A nanobody against vibriobactin-specific isochorismatase

A tryptophan on the target's N-terminal loop is the most distinctive residue of this site, which also takes in a leucine-rich helix and a beta strand. The target is a vibriobactin-specific isochorismatase from Bacilli, possibly a single domain of it. All structures and outcomes here come from prediction, with nothing measured in an assay.

Target sequence: MIWLDKTRYSAFAGTNLAILLKERNIEEVHLVGVCTDICILHTAVDAYNLGISTVIYANAVASFDAAGHDWALRHFEHTLGATVVK

Starting nanobody: QVQLVESGGGSVQAGGSLRLSCAASGNDYYIIAMGWFRQGPGKEREGVASIIIDDDRTYYTDSVKGRFTISQDNAKNTIYLQMNSLKPEDTAMYFCAGEFIEPLSDKSVRVGAYWGRGTQVTVSS

Predicted structure:
């Protein structure tokens, strides 16, 4: 989520996204956009906690912080069990 | 692919007004939320205003409450930021950002957080 409230960076926070995904029997979300280490990261964590598979395309995400970007990509794969497509 | 394009930036004297627009383009997407962020000289990027598209809930940072109004025109996939009573402290690059859902298959979707390139707002005393 791209929010004023810095505690709600996830696309799920304060939205009907989780309900929409469940109603449509969505099993997998593909995450794109910016920032990798902020909005994408928080969204990926929420998907993980909901049992929804995630796919991240390394060339379709970006960050203002290169170190944060690289760390987040490793975190997605190694900690969250997401598929990171390079 | 979704693209966000800001417009309406410029220079004004303190006390003046400006209206920013952000148009979302592309096809086959559902907009969850959109908003405005800004980054002043030597400062970190901060949220300004945001709106939840389907129920029109709005949020503002304290420093702009009562002066700025976010609104939407769903027919045009566009949000606006009406900025009144502008102060030199409002000088910043203003960025539009959005959260979108795009169907991929029966069981998968793409969820994106997209940012525009920004529009400059300069308020002189």
């Amino acid at each position: 989520m791209i929010w004023l409230d810095k505690t709600r960076y996830s696309a799920f926070a304060g939205t009907n996204l989780a309900i929409l995904l469940k109603e449509r029997n969505i099993e997998e979300v593909h995450l794109v956009g910016v920032c990798t280490d902020i909005c994408i990261l928080h969204t990926a964590v929420d998907a993980y906690n909901l049992g929804i598979s995630t796919v991240i395309y390394a060339n379709a995400v970006a960050s203002f912080d290169a170190a944060g970007h690289d760390w987040a990509l490793r975190h997605f794969e190694h900690t969250l069990g997401a598929t990171v497509v390079k | 692919q979704v693209q966000l394009v800001e417009s309406g930036g410029g220079s004004v004297q303190a006390g003046g007004s400006l209206r920013l627009s952000c148009a979302a383009s592309g096809n086959d997407y559902y907009i969850i939320a959109m908003g405005w962020f800004r980054q002043g000289p030597g400062k970190e990027r901060e949220g300004v205003a945001s709106i939840i598209i389907d129920d029109d809930r709005t949020y503002y940072t304290d420093s702009v409450k009562g002066r700025f109004t976010i609104s939407q025109d769903n027919a045009k996939n566009t949000i606006y930021l009406q900025m009144n009573s502008l102060k030199p402290e409002d000088t910043a690059m203003y960025f539009c950002a959005g959260e979108f859902i795009e169907p991929l298959s029966d069981k998968s979707v793409r969820v994106g957080a997209y940012w525009g390139r920004g529009t400059q707002v300069t308020v002189s005393s």

Numbering runs sequentially along each chain, not by an antibody scheme, and mutations are always in the binder. At the start, CDR3 residues 107, 109 and 111 hydrogen-bond through their backbone to the target's Glu27 to Val32 stretch. Framework Phe37 lies against target Ile2 and Trp3, and CDR1 Ile32 against target Thr15 and Leu17.

The first mutant combines K107F and S108Y in CDR3. Lys107 forms a salt bridge with target Glu27, and Ser108 rests against target Glu28. The model output is greatly impaired binding. No reliable pose emerges, so new contacts cannot be read. Adjacent aromatic rings may be hard to fit along this acidic edge.

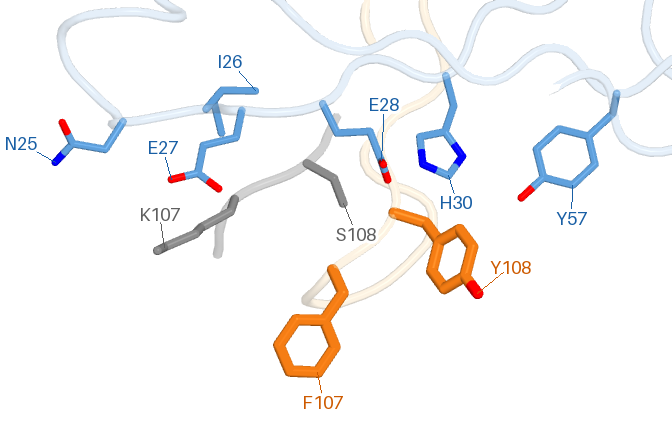
K107F and S108Y overlaid on the earlier pose near target Glu27 and Glu28, with old side chains gray, new ones orange and target residues blue. The close-ups each come from a single predicted structure, whose polar contacts are dashed; only those that persist from model to model count as bonds in the text.

S50R in CDR2 comes with G98D in CDR3. Both original residues graze target Ile2, and Ser50 also Leu4. The pair is predicted to leave binding about unchanged. Arg50 reaches target Trp3 and the Ala13 backbone, while Asp98 finds no stable partner. The pose shifts and contacts with target Ile2 and Leu17 drop out, perhaps cancelling any gain.

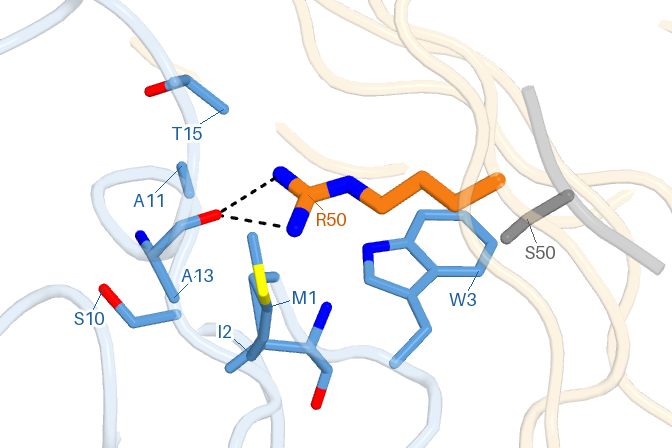
S50R with target Ile2, Trp3 and Ala13.

E99I and V109A alter CDR3, where Glu99 touches target Ala11 and Val109 sits against target Ile26 and Val29. Modeling suggests that the binder retains its affinity. Ile99 adds contact with target Trp3, while Ala109 loses Val29 but keeps its backbone bonds. A hydrophobic gain may be offsetting a hydrophobic loss.

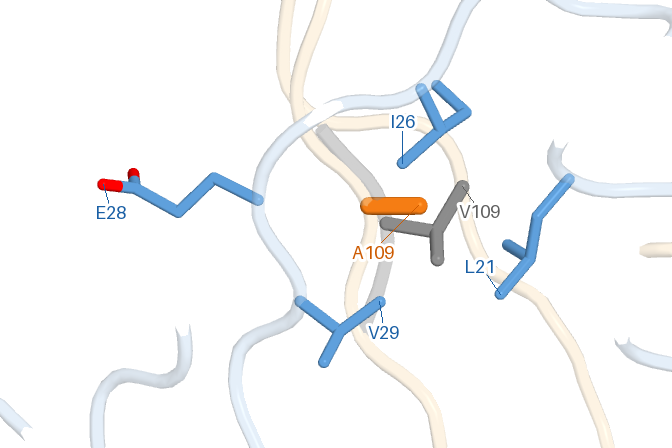
V109A with target Ile26, Glu28 and Val29.

K107N and R110F replace the lysine paired with target Glu27 and a CDR3 arginine lying over target His30 and Val32. The model output is essentially unaltered binding. Asn107 trades the salt bridge for a hydrogen bond, and Phe110 extends to target Tyr57. The backbone pairing at 107 survives and may matter more than the charge.

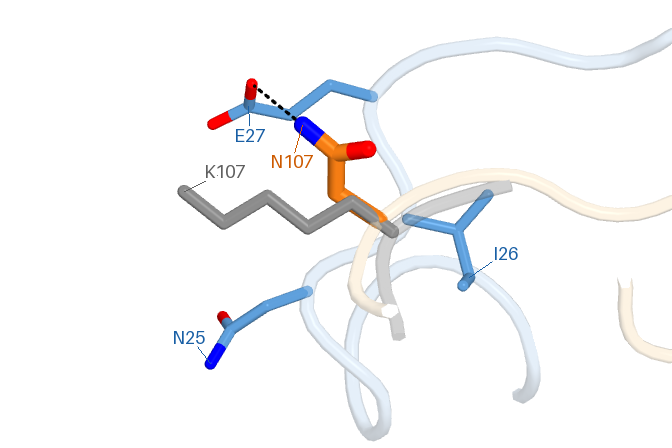
K107N with target Asn25, Ile26 and Glu27.

K107R lengthens the side chain facing target Glu27, and A113D changes a CDR3 alanine that brushes target Val32 and Gly33. Together they are predicted to strengthen binding, and this becomes the best design so far. Arg107 keeps the lysine's contacts, while Asp113 gains a hydrogen bond to the target's Val34 backbone. That bond is a plausible cause, and the gain comes despite binder Arg57 now sitting near the like-charged target Arg8.

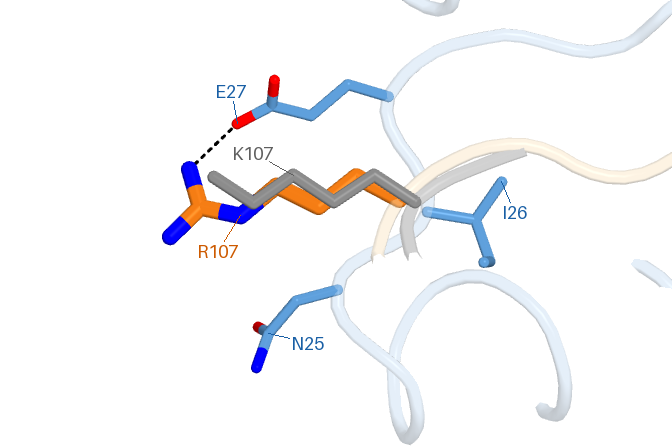
K107R with target Asn25, Ile26 and Glu27.

On this new background, A97D and I101Q make CDR3 more polar. Ala97 has no lasting target contact, and Ile101 leans on target Leu17. Modeling suggests that the binder loses affinity. Asp97 bonds to the backbone of target Met1 and Ile2, and Gln101 to target Arg24. These bonds may not repay the cost of burying polar groups and giving up hydrophobic contact with the helix.

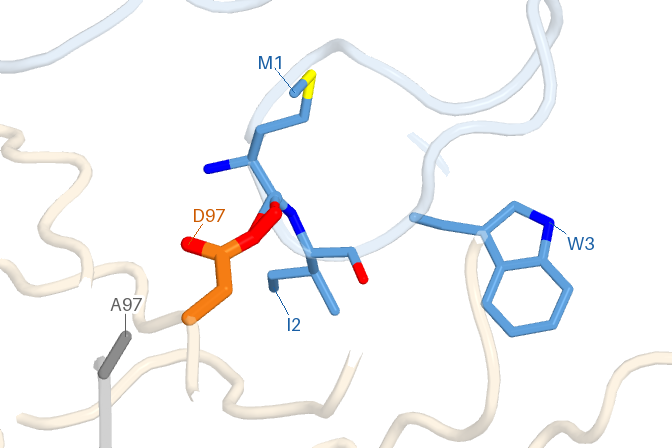
A97D with target Met1, Ile2 and Trp3.

S108T and V111I each add a methyl group along the strand, where Ser108 meets target Glu28 and Val111 meets target Leu17. The model output is about the same binding. Thr108 additionally touches target His30, and Ile111 target Val29. Both seem to fit, with the backbone bonds at 111 intact, but the extra bulk brings no evident benefit.

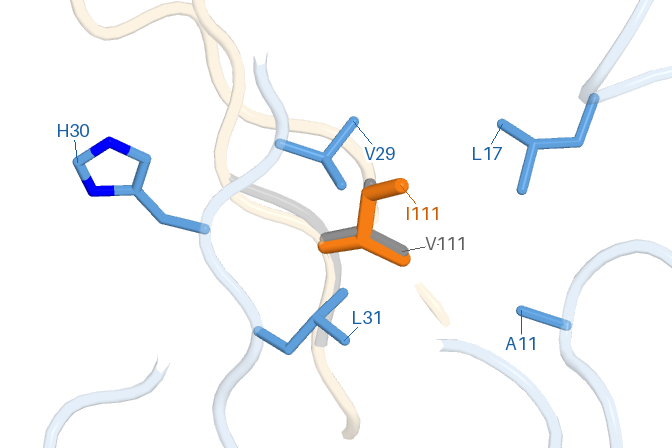
V111I with target Leu17, Val29 and His30.

In CDR2, S50T and Y59F change a serine against target Leu4 and a tyrosine hydrogen-bonded to target Arg8. They are predicted to leave binding much as it was. Thr50 gains a bond to the target's Ile2 backbone, while Phe59, lacking the hydroxyl, only skims Leu4. The exchange of bonds may come out even.

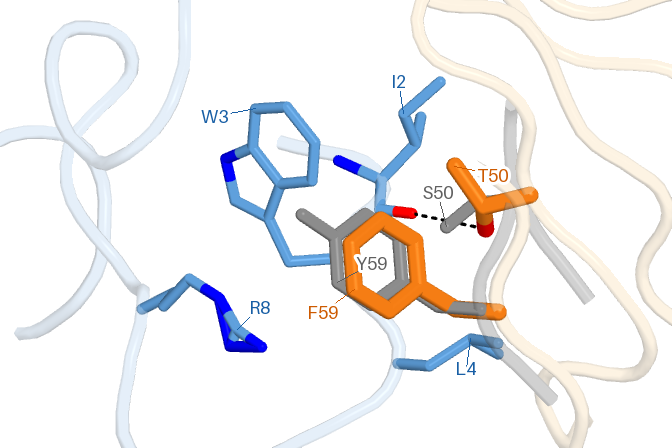
S50T and Y59F with target Ile2, Leu4 and Arg8.

Y30S shortens a CDR1 tyrosine that bonds to target Asn16 and covers Leu20, and R107G removes the side chain paired with target Glu27. Modeling suggests a large loss of affinity. The complex cannot be placed with confidence. Glycine may loosen the paired CDR3 segment, or the tyrosine may be missed at the helix, and this mutant cannot separate the two.

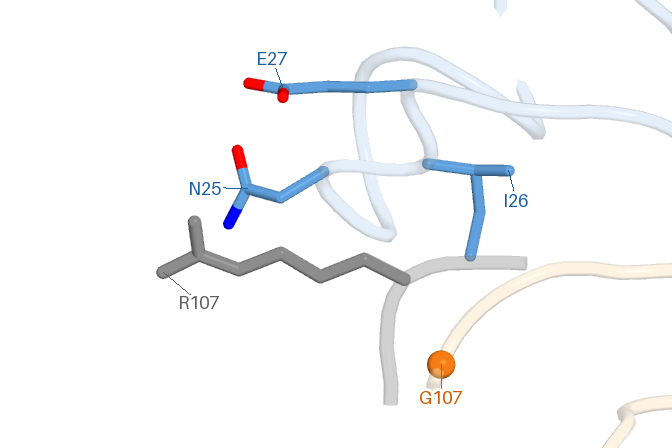
R107G with target Asn25, Ile26 and Glu27.

I32Q and A33F are neighbors in CDR1. Ile32 nestles against target Thr15 and Leu17, while Ala33 scarcely reaches target Ile2. The model output is largely unaltered binding. Gln32 makes only glancing contacts, but Phe33 meets target Trp3 and Lys6, so packing may simply have moved from the helix to the loop.

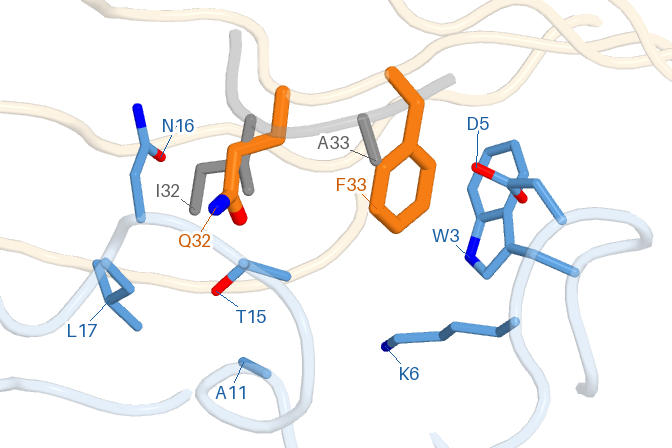
I32Q and A33F with target Trp3, Lys6, Thr15 and Leu17.

S50Y and A97Y put tyrosines in place of the serine touching target Leu4 and an alanine with no regular partner. They are predicted to weaken binding. Neither ring settles on the target, and binder Glu99 loses target Ala11. The added bulk may disturb neighboring residues while supplying no contact of its own.

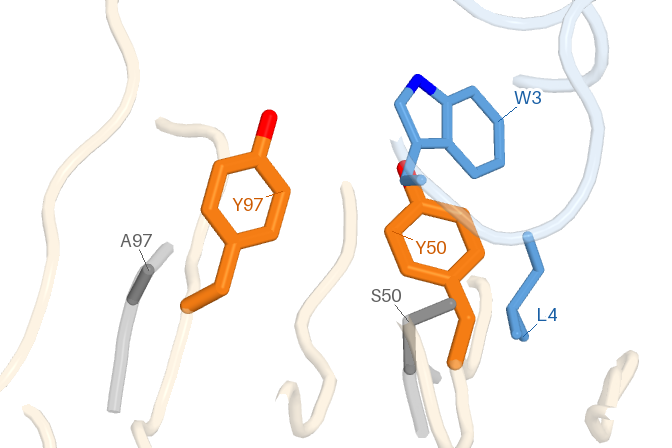
S50Y and A97Y with target Trp3 and Leu4.

D106G and V111P both fall in CDR3. Asp106 lightly touches target Arg24 and Ile26, and Val111 bonds through its backbone to target His30 and Val32. Modeling suggests that the binder loses much of its affinity. No dependable pose is found. Proline lacks the amide hydrogen needed for strand pairing, making it the likelier culprit, though the glycine may contribute.

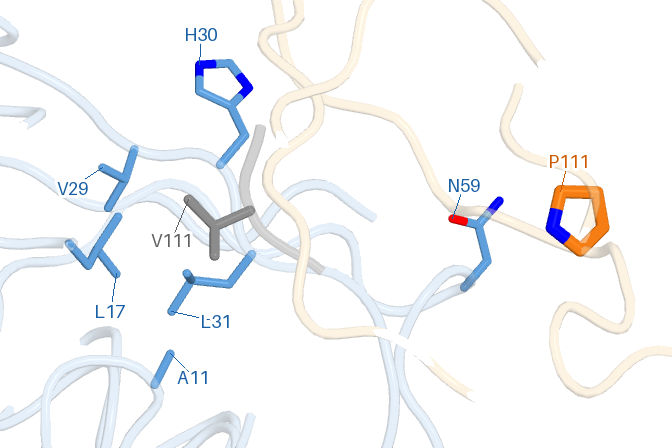
V111P overlaid on the earlier pose, with target Leu17, Val29 and His30.

R107L replaces the arginine bridging to target Glu27, and G112S a CDR3 glycine loosely near target Met1 and Val32. The model output is binding at about the same level. Leu107 keeps the backbone bonds and still lies against Glu27, while Ser112 stays peripheral. The salt bridge again appears dispensable.

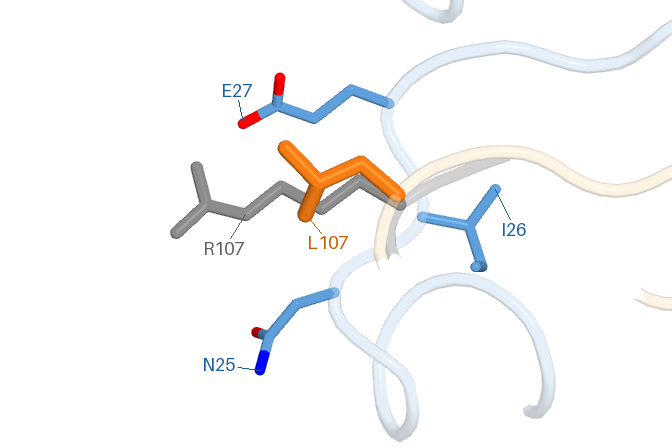
R107L with target Asn25, Ile26 and Glu27.

Y59Q changes the tyrosine bonded to target Arg8, and V111A trims the valine against target Leu17. The pair is predicted to have little effect on binding. Gln59 moves onto target Trp3 and Leu4. Ala111 loses Leu17 but keeps its backbone bonds, which suggests that the main chain is what counts most at 111.

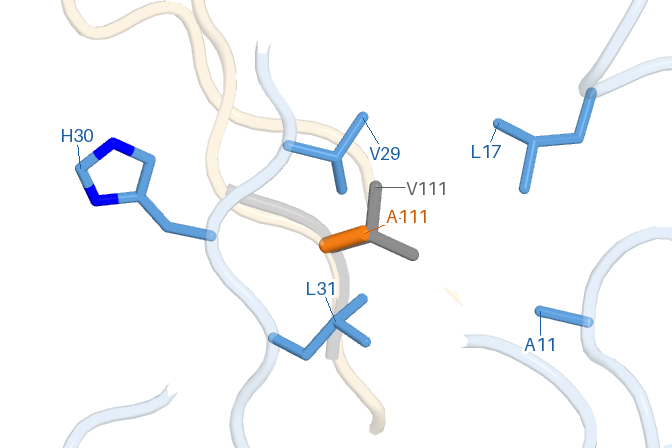
V111A with target Leu17, Val29 and His30.

P103I replaces a CDR3 proline that makes no consistent target contact, and R107K restores lysine opposite target Glu27. Modeling suggests that the binder keeps its affinity. Ile103 only grazes target Arg24, and Lys107 forms the same salt bridge as arginine. This points toward Asp113 as the source of the earlier gain, although P103I clouds the comparison.

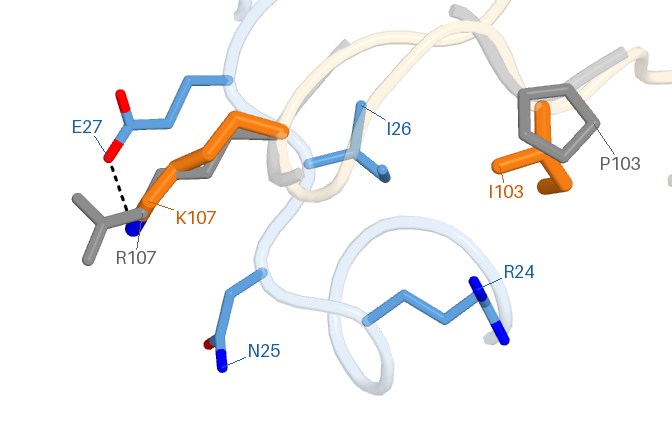
R107K and P103I with target Arg24 and Glu27.

R107S and D113T change the partners of target Glu27 and the target's Val34 backbone. The model output is impaired binding. Ser107 keeps the backbone pairing without a salt bridge, and Thr113 loses the Val34 bond. Since asparagine and leucine are tolerated at 107, losing the aspartate is the more likely cause.

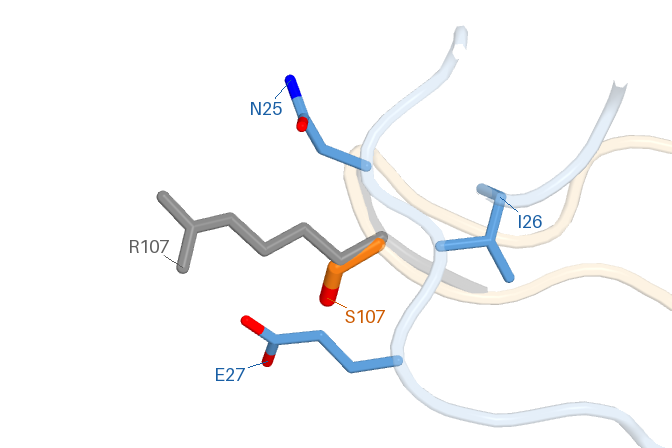
R107S with target Asn25, Ile26 and Glu27.

A33E changes the alanine just within reach of target Ile2. It comes with E99I, at a glutamate that now touches target Met1 and Ala11 and bonds to the Met1 backbone. They are predicted to strengthen binding, and the mutant becomes the best design so far. Glu33 forms a salt bridge with target Arg8, and both new side chains meet target Trp3. E99I brought no net gain alongside V109A, so the salt bridge may be decisive, or the alanine may have masked a benefit.

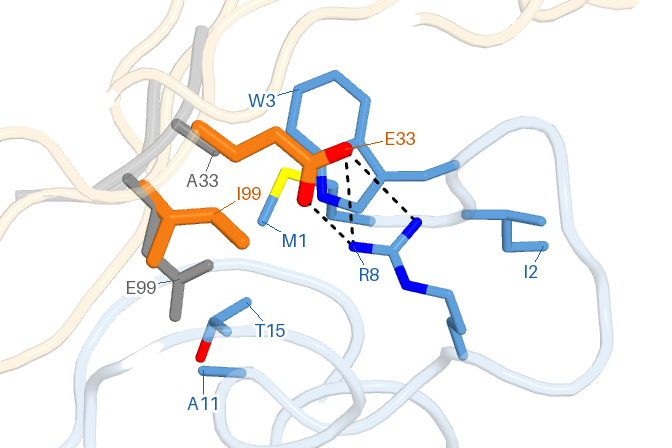
E99I and A33E with target Met1, Trp3, Arg8 and Ala11.

Building on that, I101V and R110L change CDR3 residues resting on target Leu17 and Val32, respectively. Modeling suggests that the binder gains affinity, making this the best design so far. Val101 shifts to target Leu20, and Leu110 covers both His30 and Val32 of the target. Compact aliphatic side chains may suit these surfaces, though neither mutation is tested alone.

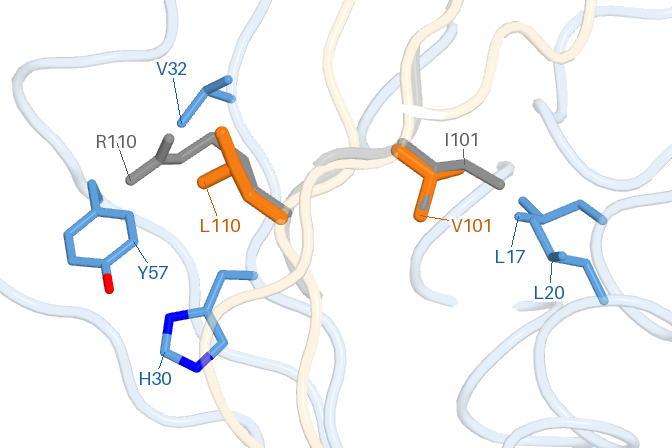
R110L and I101V with target Leu17, Leu20, His30 and Val32.

I52R alters a CDR2 isoleucine loosely near target Arg8, Gly14 and Thr15, and D106S the aspartate skirting target Arg24 and Ile26. The model output is impaired binding. Arg52 bonds to the target's Gly14 backbone, but binder Arg57 loses that same bond, and Ser106 remains marginal. With no net bond gained there, added positive charge near the target's arginines may be the cost.

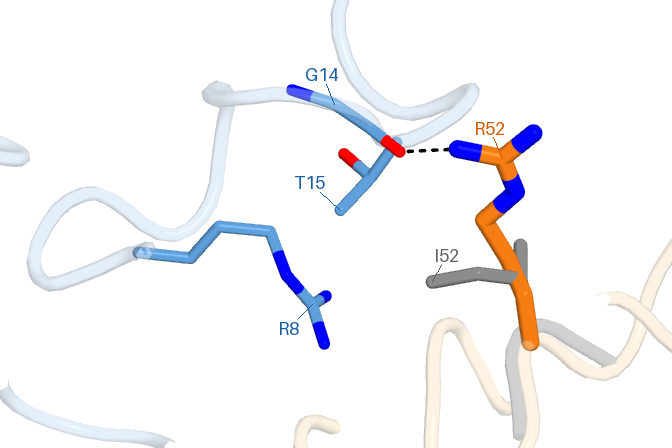
I52R with target Arg8, Gly14 and Thr15.

The best design overall carries K107R, A113D, A33E, E99I, I101V and R110L. Its interface is confidently modeled, and it is predicted to bind far better than the starting nanobody.

Final nanobody: QVQLVESGGGSVQAGGSLRLSCAASGNDYYIIEMGWFRQGPGKEREGVASIIIDDDRTYYTDSVKGRFTISQDNAKNTIYLQMNSLKPEDTAMYFCAGIFVEPLSDRSVLVGDYWGRGTQVTVSS

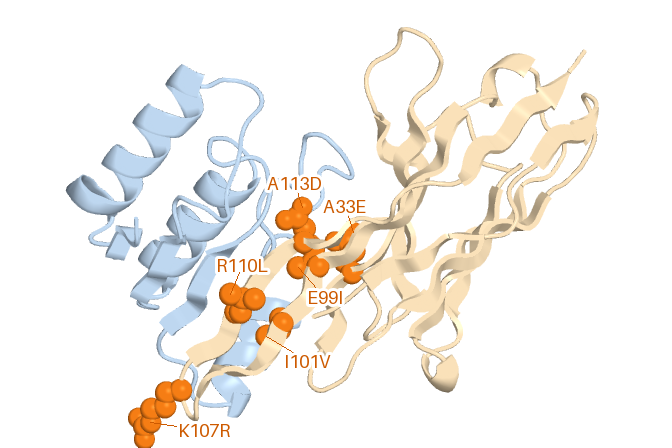
The final complex, with the target pale blue, the binder pale orange and side chains that differ from the start as orange spheres.

The predictions favor a binder whose CDR3 backbone, at positions 107, 109 and 111, pairs with the target from Glu27 to Val32. Side chains there have some freedom: lysine, arginine, asparagine or leucine at 107, valine or alanine at 109, and valine, isoleucine or alanine at 111. Around this pairing, the favored design places Leu110 over target His30 and Val32, Val101, Ile32 and Tyr30 against the helix, and Ile99 and Phe37 against the N-terminal loop. It also uses acids where they have specific partners, with Glu33 facing target Arg8 and Asp113 at the target's Val34 backbone.

The predictions argue against proline or glycine in or beside the paired segment, aromatics at both 107 and 108, tyrosines at both 50 and 97, polar substitutions at 97 and 101 together, and arginine at 52 with the loss of Asp106. Every mutant carries two mutations, so these preferences are firmer for the combinations than for any single residue.